Client: The target is an anti-anti-sigma factor from Streptomyces, with this sequence: MPFRLTLILHDAPHCTRRCLLLAMPGEIDLANYEELYAEMRAAVDALHARIDSLVLDFTGTAFMDSRGARLVSATREYAVRSGVAVRLAAGGTPETGGVALRVITLTGIRRDVPVYGTVLEAVEGVDELGLELGDAGGW

The starting minibinder is: SPTELELDIAITRLNAVEAEGPGASLDALLNSEERRRNDPAVKRLFKEHPELEDPEKRRRAAERAKEIFYEYLRRQ

This is the structural model for those sequences.
Amino acid sequence: MPFRLTLILHDAPHCTRRCLLLAMPGEIDLANYEELYAEMRAAVDALHARIDSLVLDFTGTAFMDSRGARLVSATREYAVRSGVAVRLAAGGTPETGGVALRVITLTGIRRDVPVYGTVLEAVEGVDELGLELGDAGGW
Amino acid sequence: SPTELELDIAITRLNAVEAEGPGASLDALLNSEERRRNDPAVKRLFKEHPELEDPEKRRRAAERAKEIFYEYLRRQ
């Protein structure tokens, strides 16, 4: 597997979100694009009936070129056919420096796919209302 | 709409600006023999896009990539 898969069945009183989290590799370019895309299609084919969304986690990606943007677009197109939405986690760390977010922004993908700073935000699909609900009471 | 060549040139510049500061120019990145030999990002760019060996194609692609890069900066 060119990436790690985590099935998240998040069942909370305010959010019933089922997602597949894909931890993307450290580098994405032409050398691994076809394998990544084939495995993403296979994951959607196997799990689409059990999930509402696919979360692509780029927070560990230290290099990405236009093939990474193509991968997001192609995977979204494929996943939408099975009723699966795509969301991205692309915040940087000191180690990665926000490379994926810069590429996602520069290529224009951000206009079409929701992008979050952290995996937790992407998994929950957090908006202003979700954050307010998540802050209720002393955590 | 931008080609992958143009996007990859703009991405390469953006990454160089982040690593080296705002003085990193496309001319320095694409026309330096030292960088083409020794900079992994530049070597990768030329490997993926061998048309960049042609100076006129390189110049045209760099001009288009500038617009992509400045559009990105404008949105920051």

Consultant: Structures and outcomes alike are computed, not measured, and each effect reflects how a model rates the predicted interface.

Client: What happens with binder Glu4 to Met together with Ile11 to Phe?

Consultant: The pair is predicted to be severely damaging. Both sit in the binder's first helix, where Glu4 forms salt bridges with target Arg67 and Arg70, and Ile11 rests against target Asp65 and Val103. After the edits the binder has no reliable placement, and neither can be blamed alone.

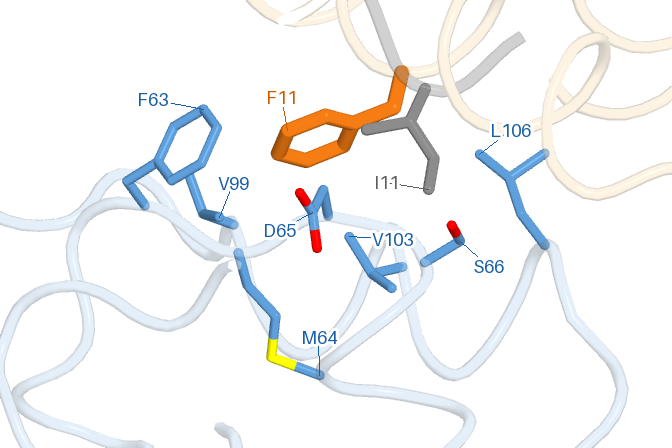
Ile11 to Phe near target Asp65 and Val103, with the old side chain gray, the new one orange and target residues blue. The close-ups each come from a single predicted structure, whose polar contacts are dashed; the description keeps to bonds found in a majority of the models.

Client: And Tyr72 to Glu?

Consultant: That is predicted to be damaging. From the fifth helix, Tyr72 lies against target Thr105 and Leu106. Glutamate reaches only Leu106, and binder Ala10 loses its contact there too. A charge probably suits this greasy patch less than a ring does.

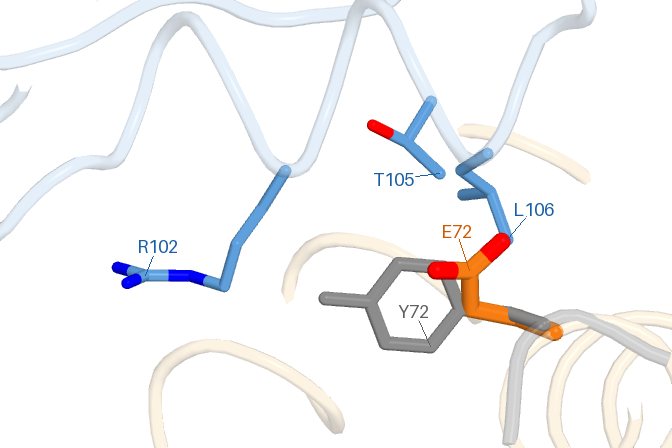
Tyr72 to Glu beside target Arg102, Thr105 and Leu106.

Client: What about Glu4 to Phe?

Consultant: It is predicted to be tolerated, with no real change. The salt bridges go, but phenylalanine packs against target Ser66, Arg67 and Arg70, and its backbone hydrogen-bonds to Ser66. Packing may make up for the lost charge pairing. The starting sequence remains the best design so far.

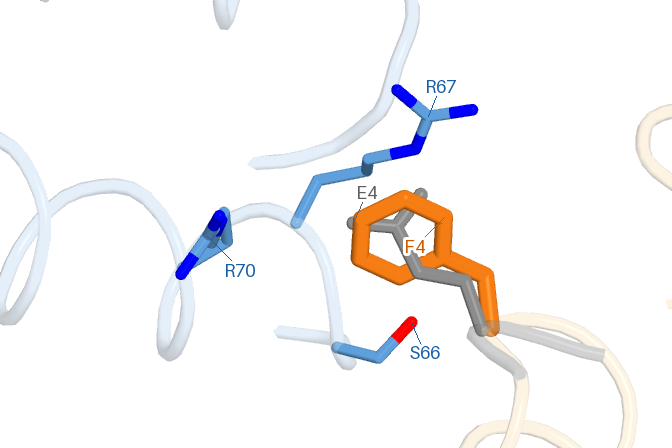
Glu4 to Phe with target Ser66, Arg67 and Arg70.

Client: How does Glu48 to Tyr fare?

Consultant: This edit is predicted to be advantageous. In the fourth helix, Glu48 touches target Leu30 but sits near the like charge of target Asp29. Tyrosine hydrogen-bonds to Asp29 and packs against both, plausibly turning repulsion into attraction. Tyr48 is carried forward.

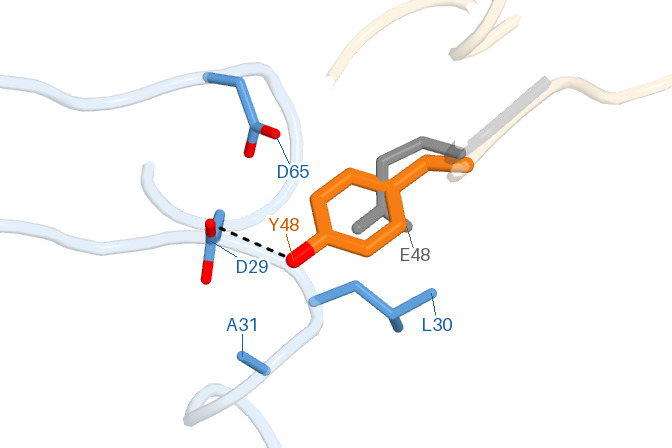
Glu48 to Tyr near target Asp29 and Leu30.

Client: Ala10 to Leu with Ile68 to Val?

Consultant: Against the best design so far, they are predicted to be damaging. Both original residues touch target Leu106. Leu10 still does, but the shorter Val68 has no stable contact, and the binder shifts. Added bulk, lost reach or both could be responsible.

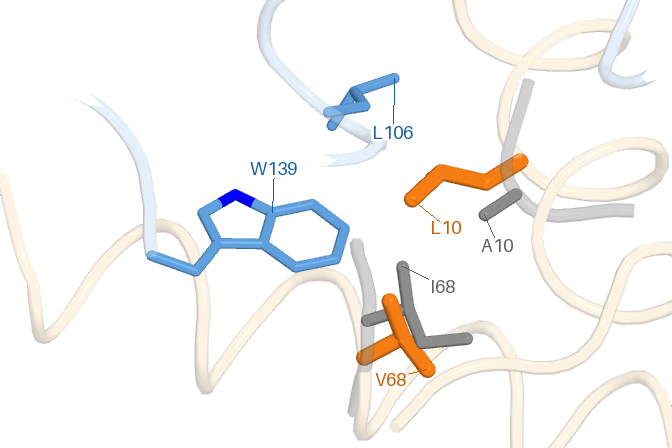
Ala10 to Leu and Ile68 to Val around target Leu106 and Trp139.

Client: Suppose Glu4 goes to Lys and Arg75 to Glu?

Consultant: That combination is predicted to be very damaging. Glu75 removes a like-charge pairing with target Arg111 but makes no lasting contact. Lys4 replaces the salt bridges to target Arg67 and Arg70 with positive charge beside them. Repulsion there is a likely cause, though it isn't isolated.

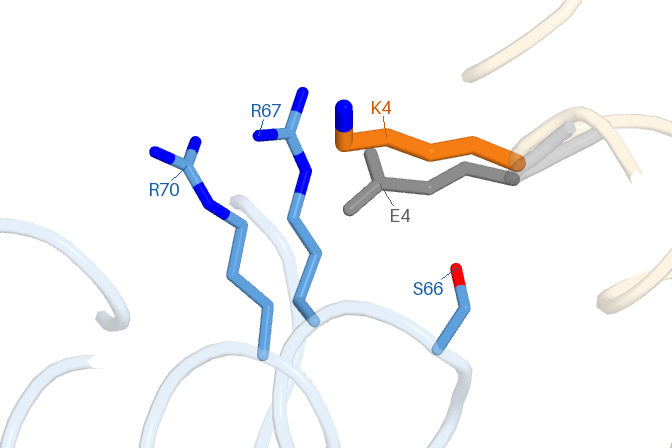
Glu4 to Lys with target Ser66, Arg67 and Arg70.

Client: What of Glu4 to Asn plus Tyr48 to Leu?

Consultant: A strongly damaging effect is predicted. Asn4 keeps target Ser66 but engages neither arginine. Leu48 loses the hydrogen bond to target Asp29 and only grazes Leu30 and Asp65. Two sites lose contacts at once, so each edit's share is unclear.

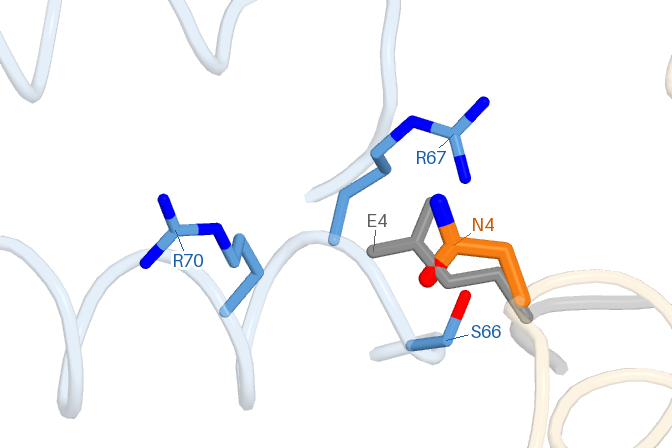
Glu4 to Asn beside target Ser66, Arg67 and Arg70.

Client: And Arg44 to Met?

Consultant: It is predicted to be highly damaging. Arg44, in the fourth helix, forms salt bridges with target Glu27 and Asp29 and lies against Phe63. Uncharged methionine merely brushes Asp29, giving up both charge pairing and packing.

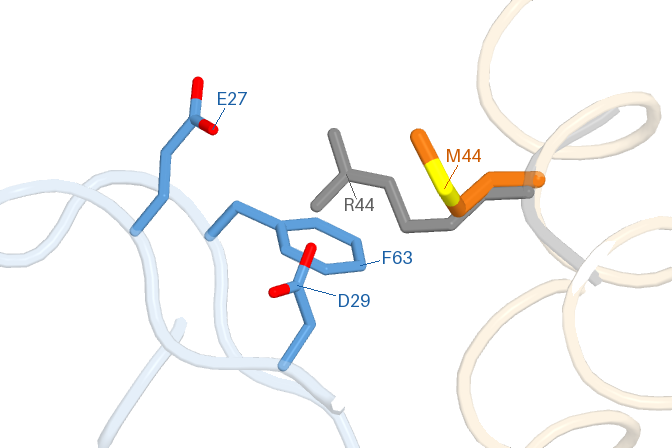
Arg44 to Met with target Glu27, Asp29 and Phe63.

Client: How about Tyr48 to Ser and Tyr72 to Glu?

Consultant: Together they are predicted to be damaging. Little Ser48 loses the bond to target Asp29 and scarcely reaches Leu30 and Asp65, while Glu72 again gives up target Thr105. Binder Leu7 and Ile11 gain contact with target Leu106, apparently too little to compensate. Glu72 is unfavorable alone, so serine's cost is uncertain.

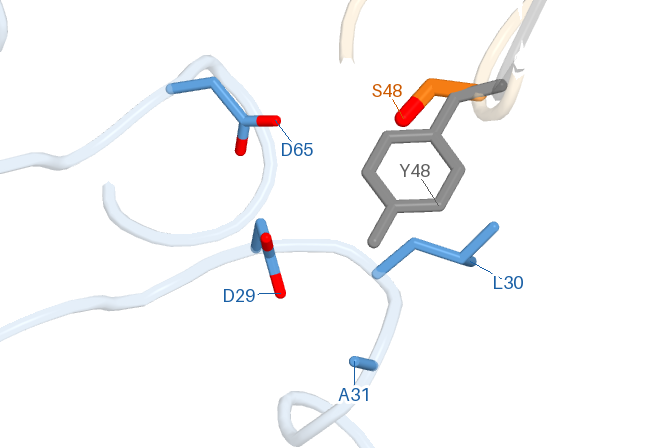
Tyr48 to Ser near target Asp29, Leu30 and Asp65.

Client: Ile68 to Met?

Consultant: This one is predicted to be damaging. Both side chains meet target Leu106, so the contacts don't explain it. Perhaps branched isoleucine fits more snugly than flexible methionine.

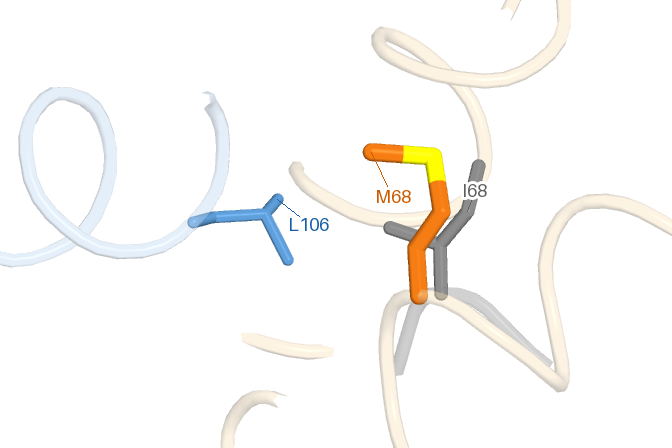
Ile68 to Met beside target Leu106.

Client: What does Arg44 to Gln do?

Consultant: Glutamine is predicted to be damaging, though less so than methionine. It keeps target Phe63 and hydrogen-bonds to Asp29, but a neutral amide seems an incomplete substitute for the salt bridges.

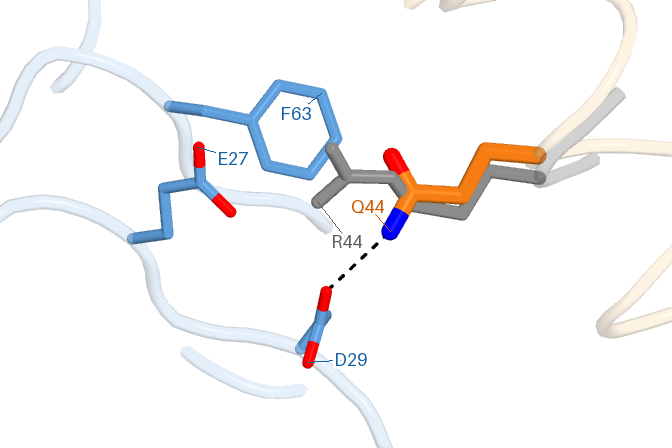
Arg44 to Gln with target Glu27, Asp29 and Phe63.

Client: And Tyr72 to Phe?

Consultant: Removing the hydroxyl is predicted to be damaging. The ring still covers target Thr105 and Leu106, and no hydrogen bond is seen to go, so the contacts leave this unexplained.

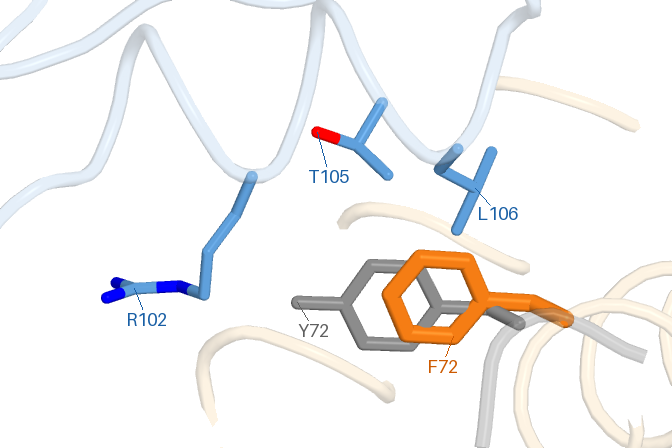
Tyr72 to Phe near target Arg102, Thr105 and Leu106.

Client: What about Arg44 to Glu?

Consultant: Reversing the charge is predicted to be severely damaging. Glutamate still touches target Phe63, but brings negative charge close to target Asp29 and Asp65, which probably repel it. Binder Tyr48 also loses its hydrogen bond to Asp29.

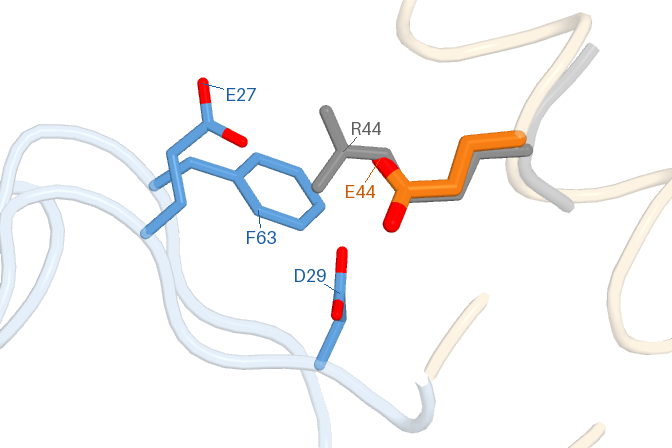
Arg44 to Glu with target Glu27, Asp29 and Phe63.

Client: Leu7 to Lys?

Consultant: The prediction is a heavily damaging effect. Leu7, in the first helix, packs against target Ser66 and Thr107, and lysine keeps only Ser66. A charged tip is probably costly where a nonpolar side chain nestles.

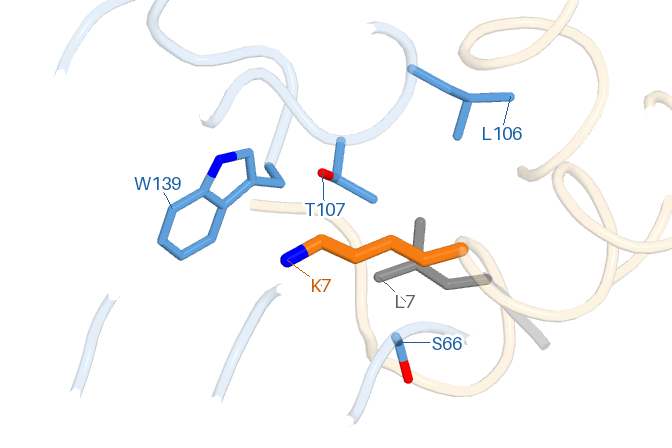
Leu7 to Lys near target Ser66, Leu106 and Thr107.

Client: How does Arg44 to Leu compare?

Consultant: It too is predicted to be damaging. Leucine holds target Phe63 but forms no salt bridges. Across this position, the milder losses come with keeping Phe63 without adding negative charge, which suggests arginine contributes both packing and charge.

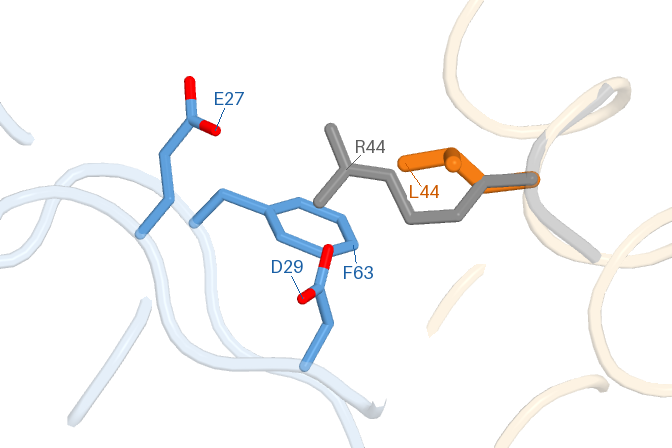
Arg44 to Leu with target Glu27, Asp29 and Phe63.

Client: What about Val17 to Tyr with Ala28 to Asp?

Consultant: The pair is predicted to be advantageous. These positions, in the first and second helices, have no consistent target contact before or after, so the interface offers no explanation. An effect on the binder's own fold is possible. Both join Tyr48 in the best design so far.

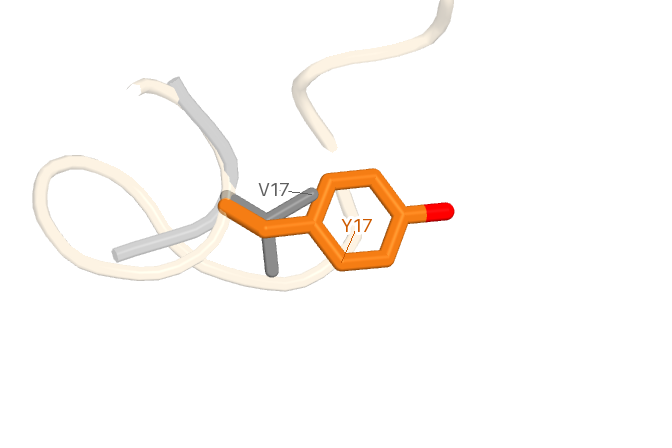
Val17 to Tyr, with no target residue close enough to be drawn.

Client: And Glu4 to Phe with Arg13 to Tyr?

Consultant: This design is predicted to be advantageous, and both edits are kept. Phe4 again trades salt bridges for packing on target Arg67 and Arg70, whose flat charged groups can lie against a ring. Position 13 makes no persistent contact either way. Phe4 alone is neutral in the starting sequence, but the background now differs, so neither edit can take the credit.

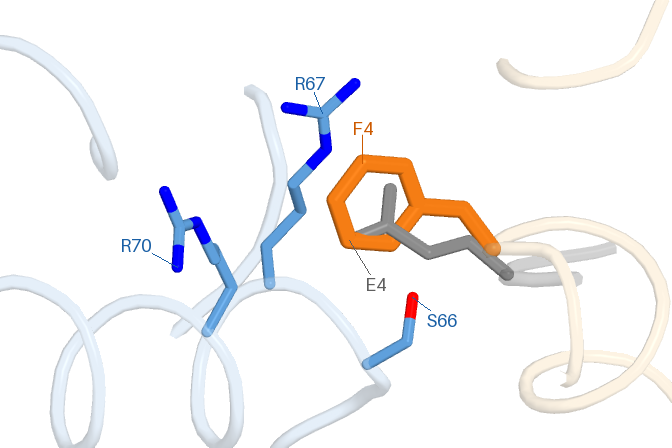
Glu4 to Phe beside target Ser66, Arg67 and Arg70.

Client: Phe4 to His with Asp8 to Ala?

Consultant: They are predicted to be very damaging. Asp8, in the first helix, hydrogen-bonds to the side chain and backbone of target Ser66, despite nearby Asp65. Alanine's side chain cannot do that, and histidine is smaller and more polar than Phe4. The model no longer places the binder with confidence, and either edit may be responsible.

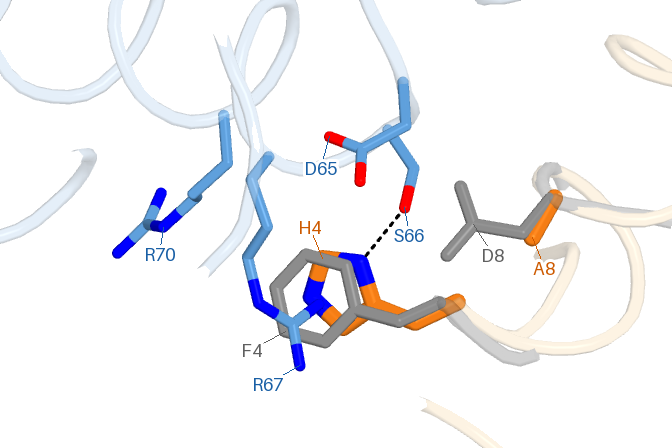
Phe4 to His and Asp8 to Ala near target Asp65, Ser66, Arg67 and Arg70.

Client: Which design is best overall?

Consultant: The one carrying Glu4 to Phe, Arg13 to Tyr, Val17 to Tyr, Ala28 to Asp and Glu48 to Tyr. It is predicted to be far better than the start, with a confidently modelled interface: SPTFLELDIAITYLNAYEAEGPGASLDDLLNSEERRRNDPAVKRLFKYHPELEDPEKRRRAAERAKEIFYEYLRRQ

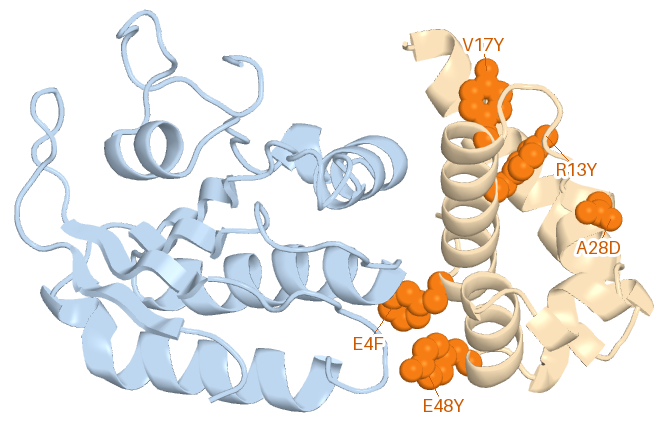
The final complex, target pale blue and binder pale orange, with side chains that differ from the start as orange spheres.

Client: So what does this target want from a binder?

Consultant: At the target's acidic loop, the predictions favor arginine at binder position 44, pairing with Glu27 and Asp29 while touching Phe63, and tyrosine at 48, bonding to Asp29 and covering Leu30.

Around target Ser66, they favor nonpolar Leu7, with either phenylalanine or glutamate at position 4 facing the arginines. Binder Asp8 supplies hydrogen bonds and Ile11 packing, though neither is edited alone. Binder Leu14, Asn15 and Glu18 meet target Arg102 and are untested.

Target Leu106 is surrounded by binder Ala10, Leu14, Ile68 and Tyr72, and even conservative swaps at the last two are predicted to hurt.

The predictions argue against replacing Arg44, putting acid beside target Asp29, placing lysine at 7 or glutamate at 72, and probably bringing positive charge up to target Arg67 and Arg70.